The target was the [ribosomal protein bS18]-alanine N-acetyltransferase from Acetobacteraceae. The site lay along an exposed beta strand and took in the loop that follows it, the neighbouring helices and the start of the chain. The binder was a 77-residue minibinder. All the structures and outcomes here come from a computational model and, however plausible, have not been checked by experiment.

Target sequence: MGTPGAAILAHIHAEAFAGGEIWDEDAIRTLLETGGVEALVVLDEADPVGFILYRRVLDEAEILTLAVRPEGRRAGAGHALVKSAAARLLDSGVGRAFLEVAVTNTAARALYERCRFLPCGTRRRYYADGGDALVLACDLRITSR

Starting binder: SRRIKMFPVREGGKVILAKEPGELARKLRKAVKKAIKEHGGTLTFKQLLEVLREFMKENDIERLIITIRKETEEDLQ

A model of the two together, with the target as the first chain:
């Protein structure tokens, strides 16, 4: 039996990622019990439509996943989550946030670019299927204004 | 759209909202604490969503972003 919130997040993740890279309830619960980890959940008309999960380490943070159900995508839920996470991280003393995104995931890359995340590296063969990741970073102190 | 920074954390079967400044955040924390008391000291996530639904309707909130994290000693003060 898991944390009730973790079950909802796992369902959102499964809808967002369509397949074998789905994080199950146990994985999400374990992450939420890890120091520095927070999830933001967006509710539209009280329906949970997306979440972002990140971990703070010292003055930096890594975005671990961003999952938005299809109906939340056209309402800007992903952008709202990233902006809210950035504001909260800055308020807690984090100056930079990082993430990895598949080079082929053009929708996520476009979203992060709109949120002032910029390329800062590449990780070859990062994913199990042999795909490359682009490393993106955001200087929260500059973009918070 | 109004946004409320909330930090609900599950601990011992409870969801505890982290402290945030603001009158709307205070009202939400009060509503959640009242619901917790009415349910014997804890809320399921479904019960929390019902409280949030009513709060959002009463205050004309279209979008709410809540925080889930592990409870800290700061949250218990």
């Amino acid at each position: 039996m898991g944390t009730p919130g973790a079950a909802i997040l796992a369902h959102i993740h499964a809808e967002a990622f369509a397949g074998g890279e789905i994080w199950d309830e146990d994985a999400i619960r374990t992450l939420l019990e890890t120091g520095g980890v927070e999830a933001l959940v967006v509710l539209d008309e009280a329906d949970p439509v997306g979440f972002i999960l990140y971990r703070r380490v010292l003055d930096e943070a890594e975005i671990l996943t961003l999952a938005v159900r299809p109906e939340g995508r056209r309402a800007g839920a992903g952008h709202a989550l990233v902006k809210s996470a950035a504001a909260r991280l800055l308020d807690s003393g984090v100056g930079r946030a990082f993430l990895e995104v598949a080079v082929t995931n053009t929708a996520a890359r476009a979203l992060y670019e709109r949120c002032r995340f910029l390329p800062c590296g590449t990780r070859r063969r990062y994913y199990a299927d042999g795909g490359d990741a682009l490393v993106l970073a955001c200087d929260l102190r500059i973009t918070s204004r | 759209s109004r946004r409320i920074k909330m930090f609900p954390v599950r601990e011992g079967g409870k969801v505890i909202l982290a402290k945030e400044p603001g009158e709307l955040a205070r009202k939400l924390r009060k509503a959640v604490k009242k619901a917790i008391k009415e349910h014997g000291g804890t809320l399921t996530f479904k019960q929390l969503l019902e409280v949030l639904r009513e709060f959002m309707k009463e205050n004309d909130i279209e979008r709410l972003i809540i925080t889930i994290r592990k409870e800290t000693e700061e949250d218990l003060q």

In the starting model, the binder's third strand paired with the target's strand, with binder Leu64, Ile66 and Ile68 making backbone hydrogen bonds to target Leu43, Val41 and Ala39. The binder's second helix lay alongside. Every edit was made in the binder, and each mutant was built on and compared with the working design, meaning the best up to that point.

The first mutant changed glutamate 11 to methionine and lysine 14 to phenylalanine, in the first and second strands. Neither original residue made a lasting contact with the target. Predicted binding improved, and this became the working design. Met11 now rested on target Pro4, and Phe14 on target Thr3, Pro4, Leu32 and Glu33, although binder Arg69 lost its salt bridge to target Glu38. Covering the exposed proline and leucine with nonpolar side chains probably explained the gain, but the two edits' shares could not be separated.

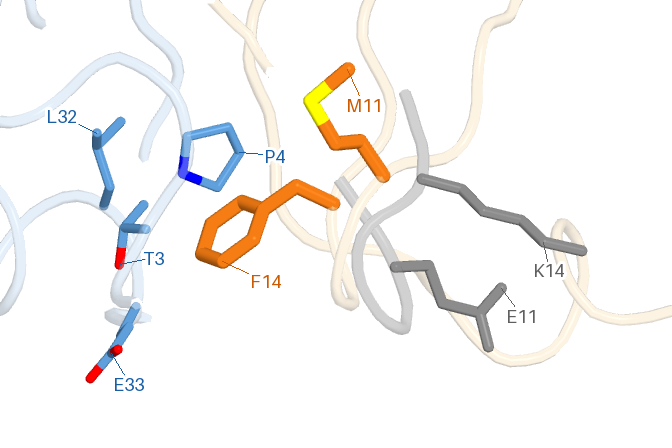
Lysine 14 to phenylalanine and glutamate 11 to methionine, with the old binder overlaid on the new pose, old side chains in gray, new ones in orange, and target Thr3, Pro4, Leu32 and Glu33 in blue. In every panel, a dashed line is a polar contact in that particular model; a bond that most other predictions lack is treated as absent in the text.

Next came glutamate 20 to leucine, at a second-strand position with no regular partner on the target. The mutant ranked better and was carried forward. Leu20 did not engage the target either, so the contacts offered no explanation, though leucine may have suited the strand better.

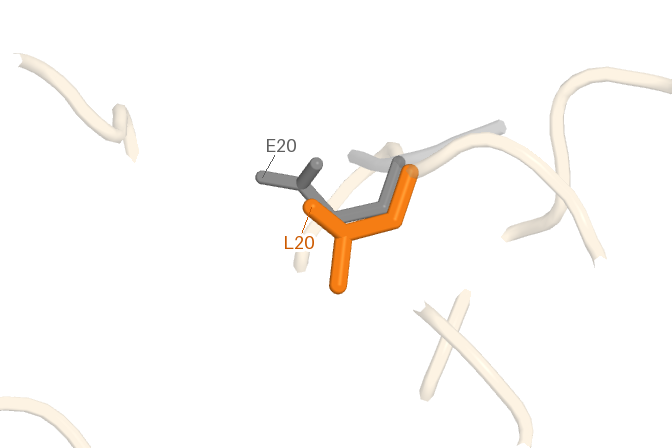
Glutamate 20 to leucine, with no target residue near enough to show.

Two edits in the second helix followed, phenylalanine 45 to glutamine and arginine 53 to valine. The ring had covered target Pro4, Gly5 and Ile8, while the arginine lay against target Ala46 and formed a salt bridge with Asp47. The modelled interaction became far weaker, and both edits were dropped. Gln45 touched target Pro4, Ala7 and Ile8 and hydrogen-bonded to the backbone of Thr3. Val53 kept only target Ala46, and binder Leu49 came away from target Leu43. The new hydrogen bond apparently did not make up for what the pair gave up.

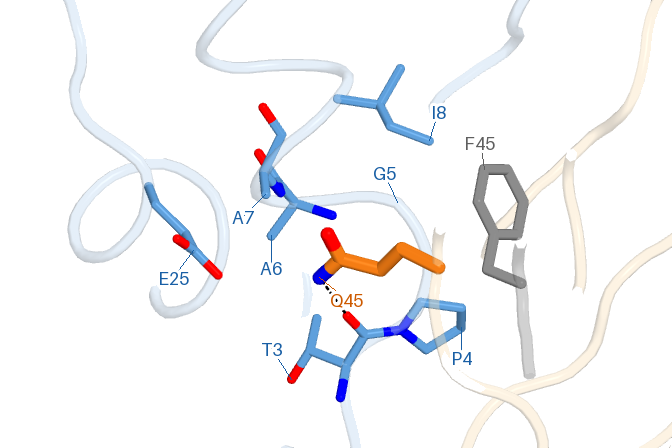
Phenylalanine 45 to glutamine, beside target Thr3 through Ile8 and Glu25.

In the third strand, isoleucine 66 to tyrosine was combined with threonine 67 to glutamate. Ile66 had met target Val41 through both backbone and side chain, and Thr67 had sat against target Glu38, Leu40 and Arg88. This mutant ranked far worse. The model could no longer place the binder reliably, leaving no new contacts to interpret. A bulky ring may have crowded the paired strands, or the new carboxylate may have been repelled by target Glu38.

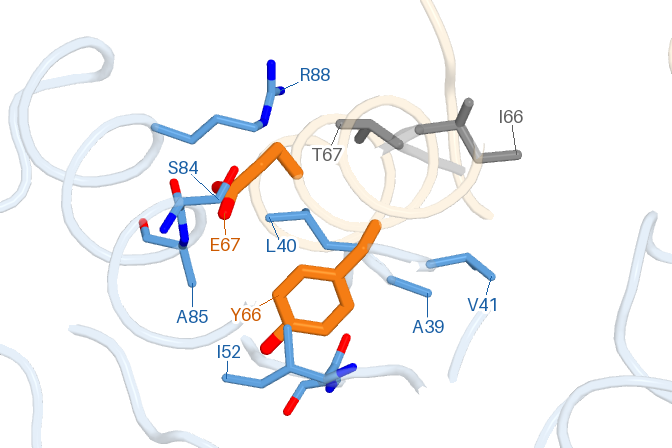
Threonine 67 to glutamate and isoleucine 66 to tyrosine, overlaid on the earlier pose near target Ala39, Leu40, Val41, Ser84 and Arg88.

Leucine 49 to aspartate altered a second-helix residue that leaned on target Leu43. Predicted binding was greatly reduced, so the leucine stayed. Asp49 only grazed target Leu43, Ala46 and Pro48, and binder Leu52 also lost its hold on target Leu43. A short, charged side chain was probably a poor match for this nonpolar patch, where it would shed water without finding a partner.

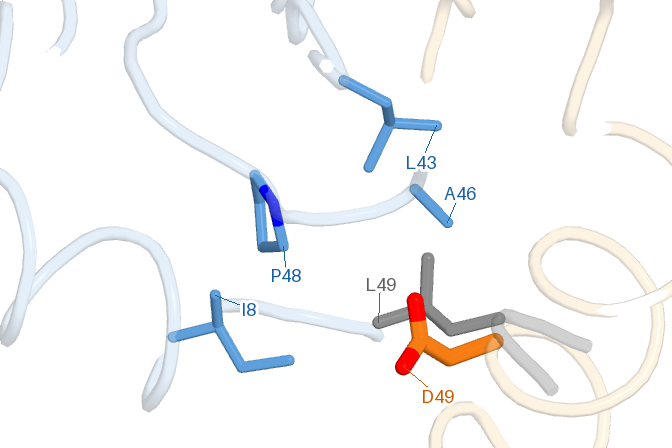
Leucine 49 to aspartate, with target Ile8, Leu43, Ala46 and Pro48.

Phenylalanine 45 to glutamine was then tried alone, again taking the ring off target Pro4, Gly5 and Ile8. It ranked worse and was set aside. Gln45 lay against target Ala7 and Ile8, hydrogen-bonding to the latter's backbone, while binder Leu49 lost target Leu43 and binder Arg53 lost its salt bridge. The ring thus seemed to help seat the whole helix. The loss was smaller than in the double mutant, suggesting that Val53 had added a cost there.

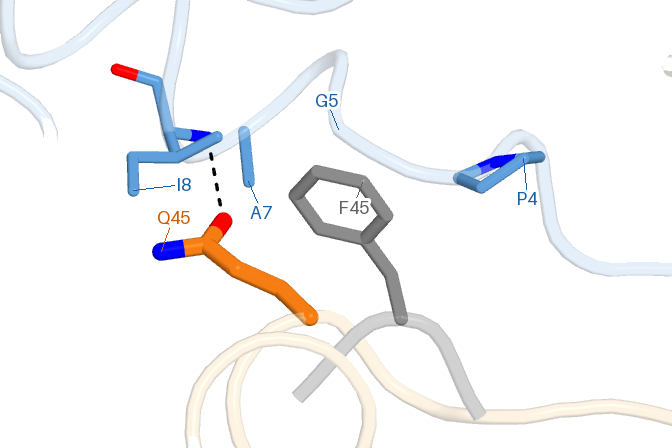
Phenylalanine 45 to glutamine, with target Pro4, Gly5, Ala7 and Ile8.

On the second strand, lysine 19 to arginine replaced the salt-bridge partner of target Asp91. Predicted binding was essentially unchanged, and the working design kept its lysine. Arg19 formed the same bridge, so either positive side chain appeared to serve.

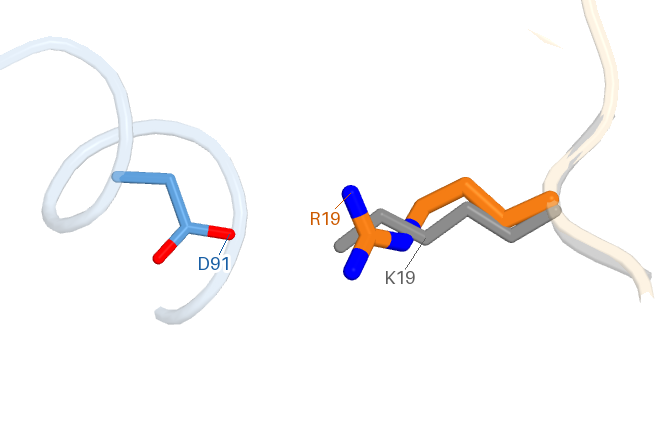
Lysine 19 to arginine, opposite target Asp91.

Arginine 53 to asparagine revisited the helix residue that touched target Ala46 and paired with Asp47. The mutant ranked about the same and was not adopted. Asn53 still reached the alanine but made no salt bridge. That ion pair therefore seemed to be worth little, as is common where water competes for both charges.

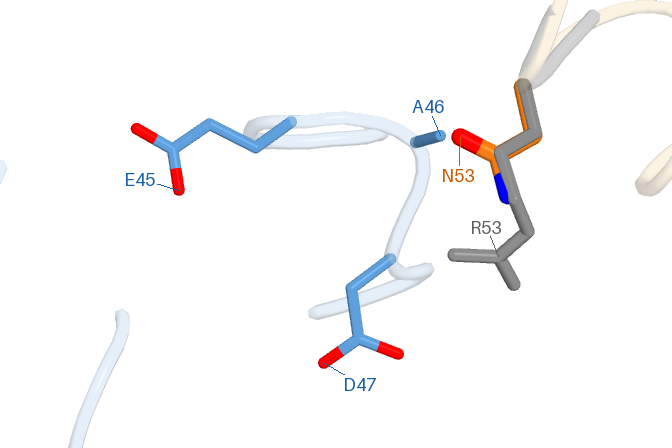
Arginine 53 to asparagine, next to target Glu45, Ala46 and Asp47.

At the end of the third strand, arginine 69 to valine came with lysine 70 to tyrosine. Arg69 had rested on target Glu38, close to the like charge of target Arg88, and Lys70 had lain against target Glu33 and hydrogen-bonded to its backbone. The modelled interaction weakened sharply, and neither edit was kept. Val69 still touched target Glu38, while Tyr70 lost the hydrogen bond and spread over target Thr3, Pro4, Leu32 and Glu33. That patch was already occupied by binder Phe14, which lost target Thr3 and Leu32, and binder Met11 lost target Pro4. Competition between the rings was a plausible cause, though the valine may also have mattered.

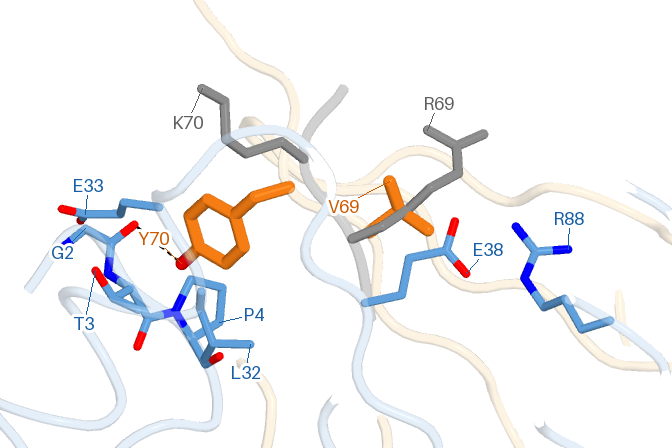
Lysine 70 to tyrosine and arginine 69 to valine, among target Thr3, Pro4, Leu32, Glu33, Glu38 and Arg88.

Another mutant carried arginine 53 to tyrosine, leucine 64 to phenylalanine, isoleucine 66 to methionine and threonine 67 to tryptophan. The arginine had contacted target Ala46 and Asp47, the leucine and isoleucine had paired with target Leu43 and Val41, and the threonine had touched target Glu38, Leu40 and Arg88. It ranked far below the working design. The binder shifted, none of the new residues held a steady contact, and binder Arg63 and Ile65 both left target Ala80. The combined bulk probably kept the strands from lying together.

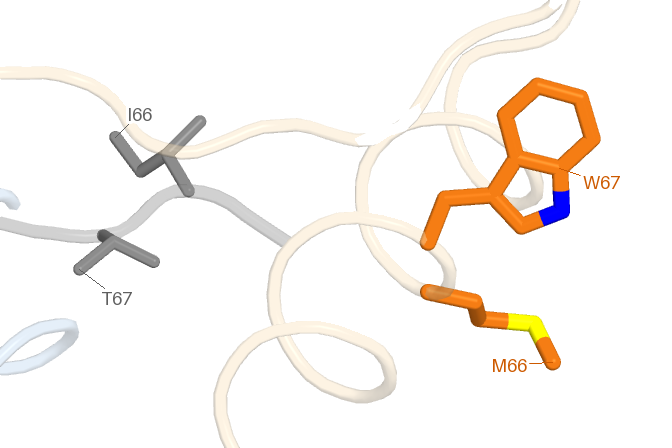
Threonine 67 to tryptophan and isoleucine 66 to methionine, with the old binder overlaid on the new pose and no target residue within drawing range.

The next set was leucine 52 to aspartate, arginine 63 to leucine, isoleucine 65 to glutamine and isoleucine 66 to lysine. Leu52, in the second helix, had touched target Leu43. In the third strand, Arg63 had lain across target Val42, Ala77 and Ala80 with a salt bridge to Asp44, Ile65 had nestled among target Leu40, Val42, Ala80 and Ser84, and Ile66 had paired with target Val41. Predicted binding fell steeply, and the set was discarded. No dependable pose emerged. Making three hydrophobic interface residues polar while removing a salt bridge was likely too much, but no single edit could be blamed.

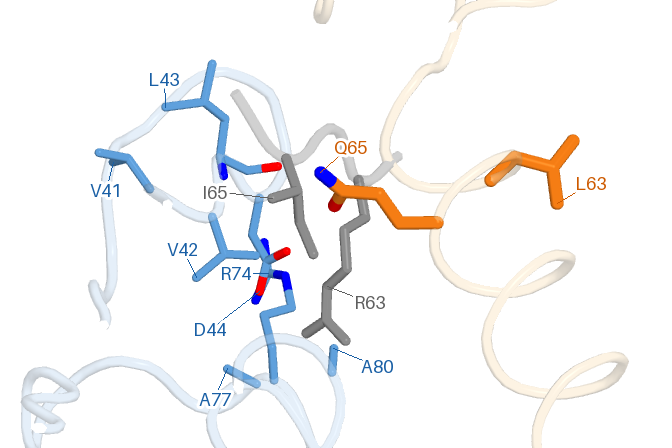
Isoleucine 65 to glutamine and arginine 63 to leucine, overlaid on the earlier pose by target Val41 through Asp44, Ala77 and Ala80.

Phenylalanine 14 to tyrosine was paired with glutamate 62 to arginine. Phe14 had covered target Thr3, Pro4, Leu32 and Glu33, and Glu62, in the loop before the third strand, had shared a backbone hydrogen bond with target Glu45. The modelled interaction was about as strong as before, and the working design stood. Tyr14 retained only target Leu32, while Arg62 kept the backbone bond, which needs no particular side chain. The contacts did not explain why the ring's smaller footprint carried no net cost. A positive charge near the target's acidic loop may have compensated.

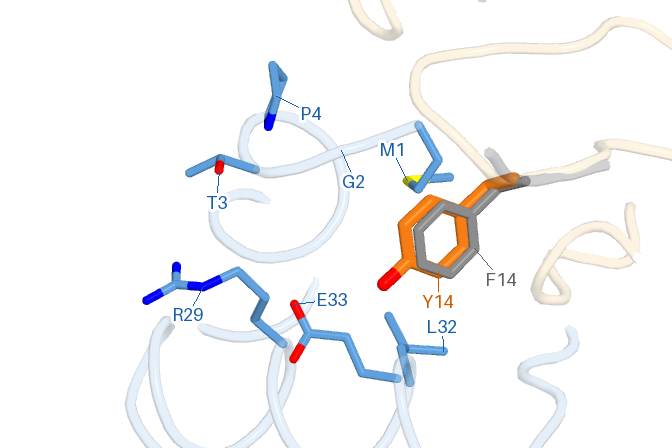
Phenylalanine 14 to tyrosine, near target Met1 through Pro4, Arg29, Leu32 and Glu33.

Arginine 2 to asparagine and arginine 29 to glutamate fell in the binder's opening loop and first helix, where neither residue had a stable target contact. The ranking was much the same, and the edits were left behind. The replacements also stayed out of the interface, which probably accounted for the indifference.

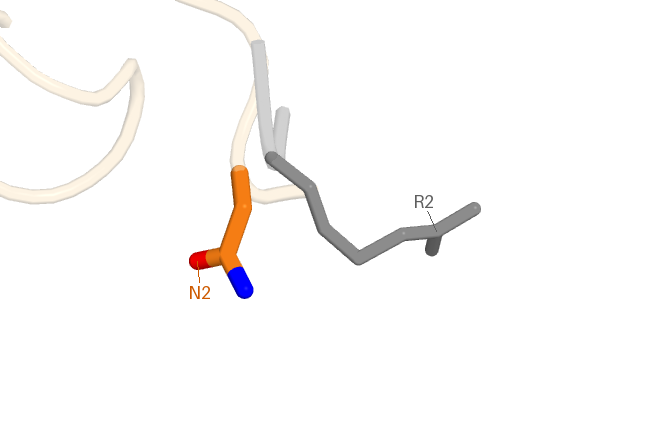
Arginine 2 to asparagine, with the target too distant to appear.

A further mutant combined lysine 5 to methionine, proline 8 to lysine and valine 9 to leucine in the first strand with threonine 42 to serine in a loop. None of these residues had consistently touched the target. The modelled interaction got stronger, and all four edits entered the working design. The new residues made no lasting contacts either, so any benefit was presumably indirect. Removing a proline can regularize a strand, but that edit was not tested alone.

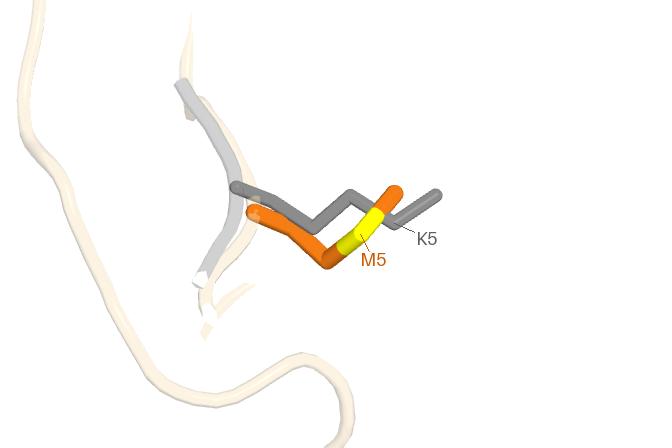
Lysine 5 to methionine, with no target residue close enough for display.

Arginine 63 to proline and lysine 70 to aspartate changed both ends of the third strand. Arg63 had contacted target Val42, Ala77 and Ala80, bridged to Asp44 and hydrogen-bonded to the backbone of Ala75, while Lys70 had held target Glu33. Predicted binding was reduced, and the pair was rejected. Pro63 merely brushed target Val42 and Leu43, and Asp70 scarcely reached target Leu32, Glu33 and Val37. Binder Glu62 lost its backbone bond and sat near the like charges of target Asp44 and Glu45. Shorter side chains and a more negative strand probably suited this acidic surface poorly.

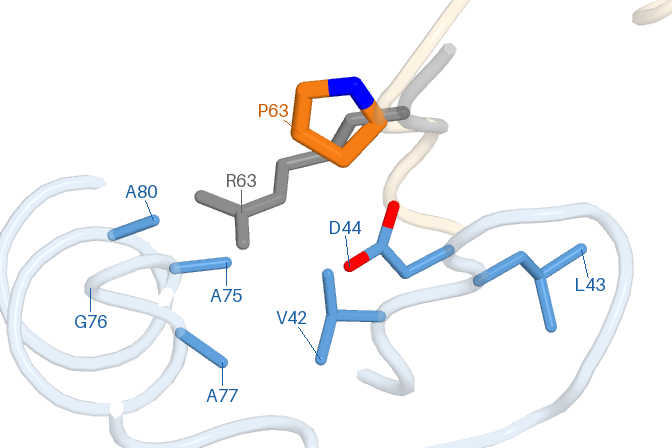
Arginine 63 to proline, facing target Val42 through Asp44, Ala75 through Ala77, and Ala80.

Then came leucine 49 to phenylalanine, methionine 56 to isoleucine, isoleucine 66 to valine and arginine 69 to asparagine. From the second helix, Leu49 had touched target Leu43 and Pro48, and Met56 target Leu43 and Ala46. Ile66 and Arg69 had rested on target Val41 and Glu38, respectively. The mutant ranked worse and went no further. Phe49 met target Ile8 and Leu43, Ile56 added target Glu45, and Asn69 hydrogen-bonded to target Glu38. Val66, however, kept only its backbone bond, and binder Met11 and Phe14 both lost target Pro4. The lost nonpolar packing may have outweighed the additions.

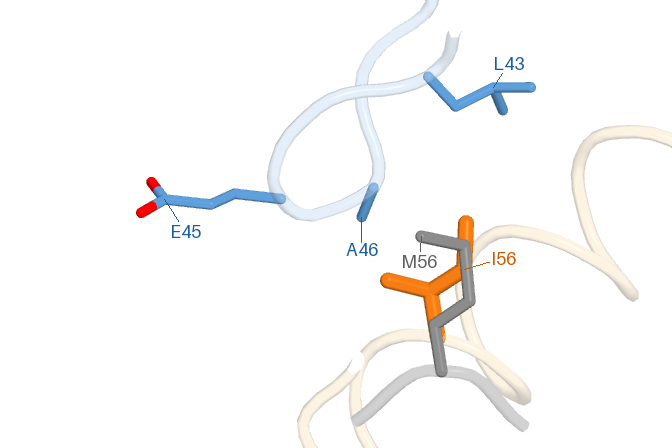
Methionine 56 to isoleucine, alongside target Leu43, Glu45 and Ala46.

Isoleucine 16 to proline replaced a second-strand residue that only skimmed target Pro4. The modelled interaction was much weaker, so isoleucine remained. Pro16 had no steady contact, binder Met11 lost target Pro4, and binder Lys19 lost its bridge to target Asp91. Proline lacks an amide hydrogen and restricts the backbone, so it probably distorted the sheet that positioned those residues.

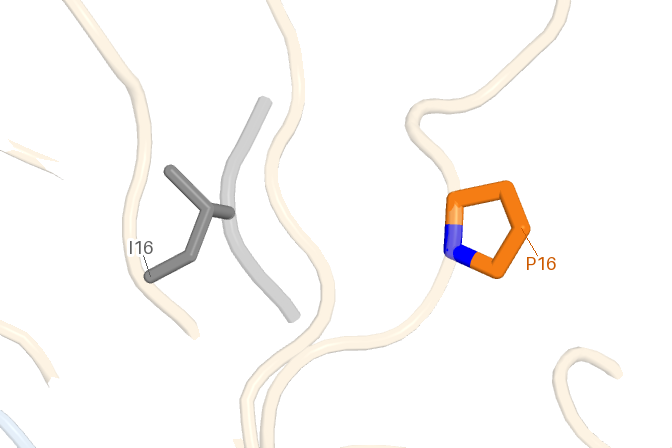
Isoleucine 16 to proline, with the old binder superposed on the new pose and no target residue near enough to draw.

Phenylalanine 14 to leucine was tried together with leucine 52 to tyrosine, isoleucine 65 to threonine and threonine 67 to methionine. Phe14 had covered the patch around target Pro4 and Leu32, and Leu52 had touched target Leu43. Ile65 had sat among target Leu40, Val42, Ala80 and Ser84, and Thr67 against target Glu38, Leu40 and Arg88. Predicted binding was reduced, leaving the working design in place. Tyr52 and Met67 kept their predecessors' partners, but Leu14 lost target Glu33 and Thr65 made only glancing contacts. A small polar residue underfilling the hollow at position 65 was a likely contributor, though it was not isolated.

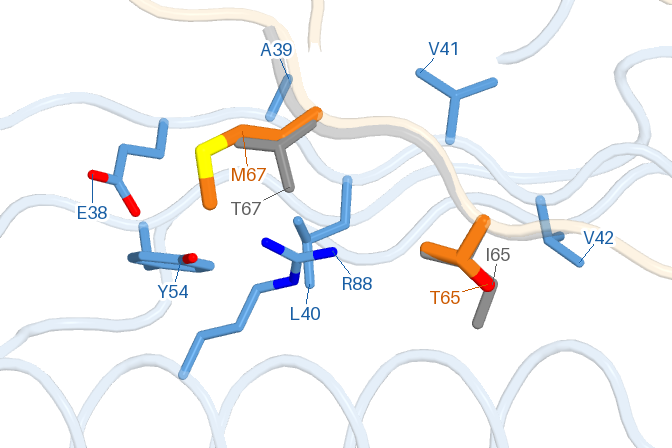
Threonine 67 to methionine and isoleucine 65 to threonine, with target Glu38 through Val42, Tyr54 and Arg88.

The best design overall carried Met5, Lys8, Leu9, Met11, Phe14, Leu20 and Ser42 in place of the starting residues. It ranked far better than the start, and its interface was predicted with confidence.

Final binder: SRRIMMFKLRMGGFVILAKLPGELARKLRKAVKKAIKEHGGSLTFKQLLEVLREFMKENDIERLIITIRKETEEDLQ

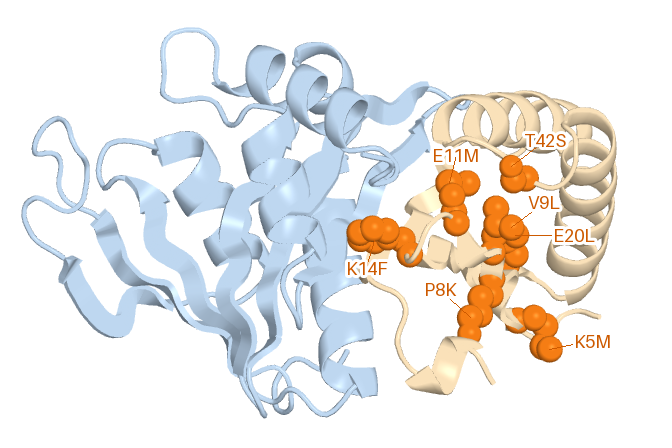
The whole final complex, with the target in pale blue, the binder in pale orange and the side chains that differ from the start as orange spheres.

Taken together, the predictions favored a binder whose residues 62 to 68 paired, backbone to backbone, with target Ala39 through Glu45. Along that strand they favored hydrophobic Ile65 between target Leu40, Val42 and Ala80, Ile66 against target Val41, and long positive side chains at 63 and 70 by target Asp44 and Glu33. These preferences were inferred from combined edits, as was the value of nonpolar Met11 and an aromatic residue at 14 over target Pro4 and Leu32.

Single edits gave firmer support to hydrophobic side chains in the binder's second helix, with Phe45 on target Pro4, Gly5 and Ile8, and Leu49 on target Leu43 and Pro48. Either lysine or arginine served at binder position 19 opposite target Asp91, and position 53 did not need its salt bridge. The predictions argued against polar replacements at 45 and 49 and proline at 16. Less directly, they disfavored a polar residue at 65, proline at 63, a second ring at 70 competing with Phe14, and several bulky or charged replacements in the middle of the pairing strand.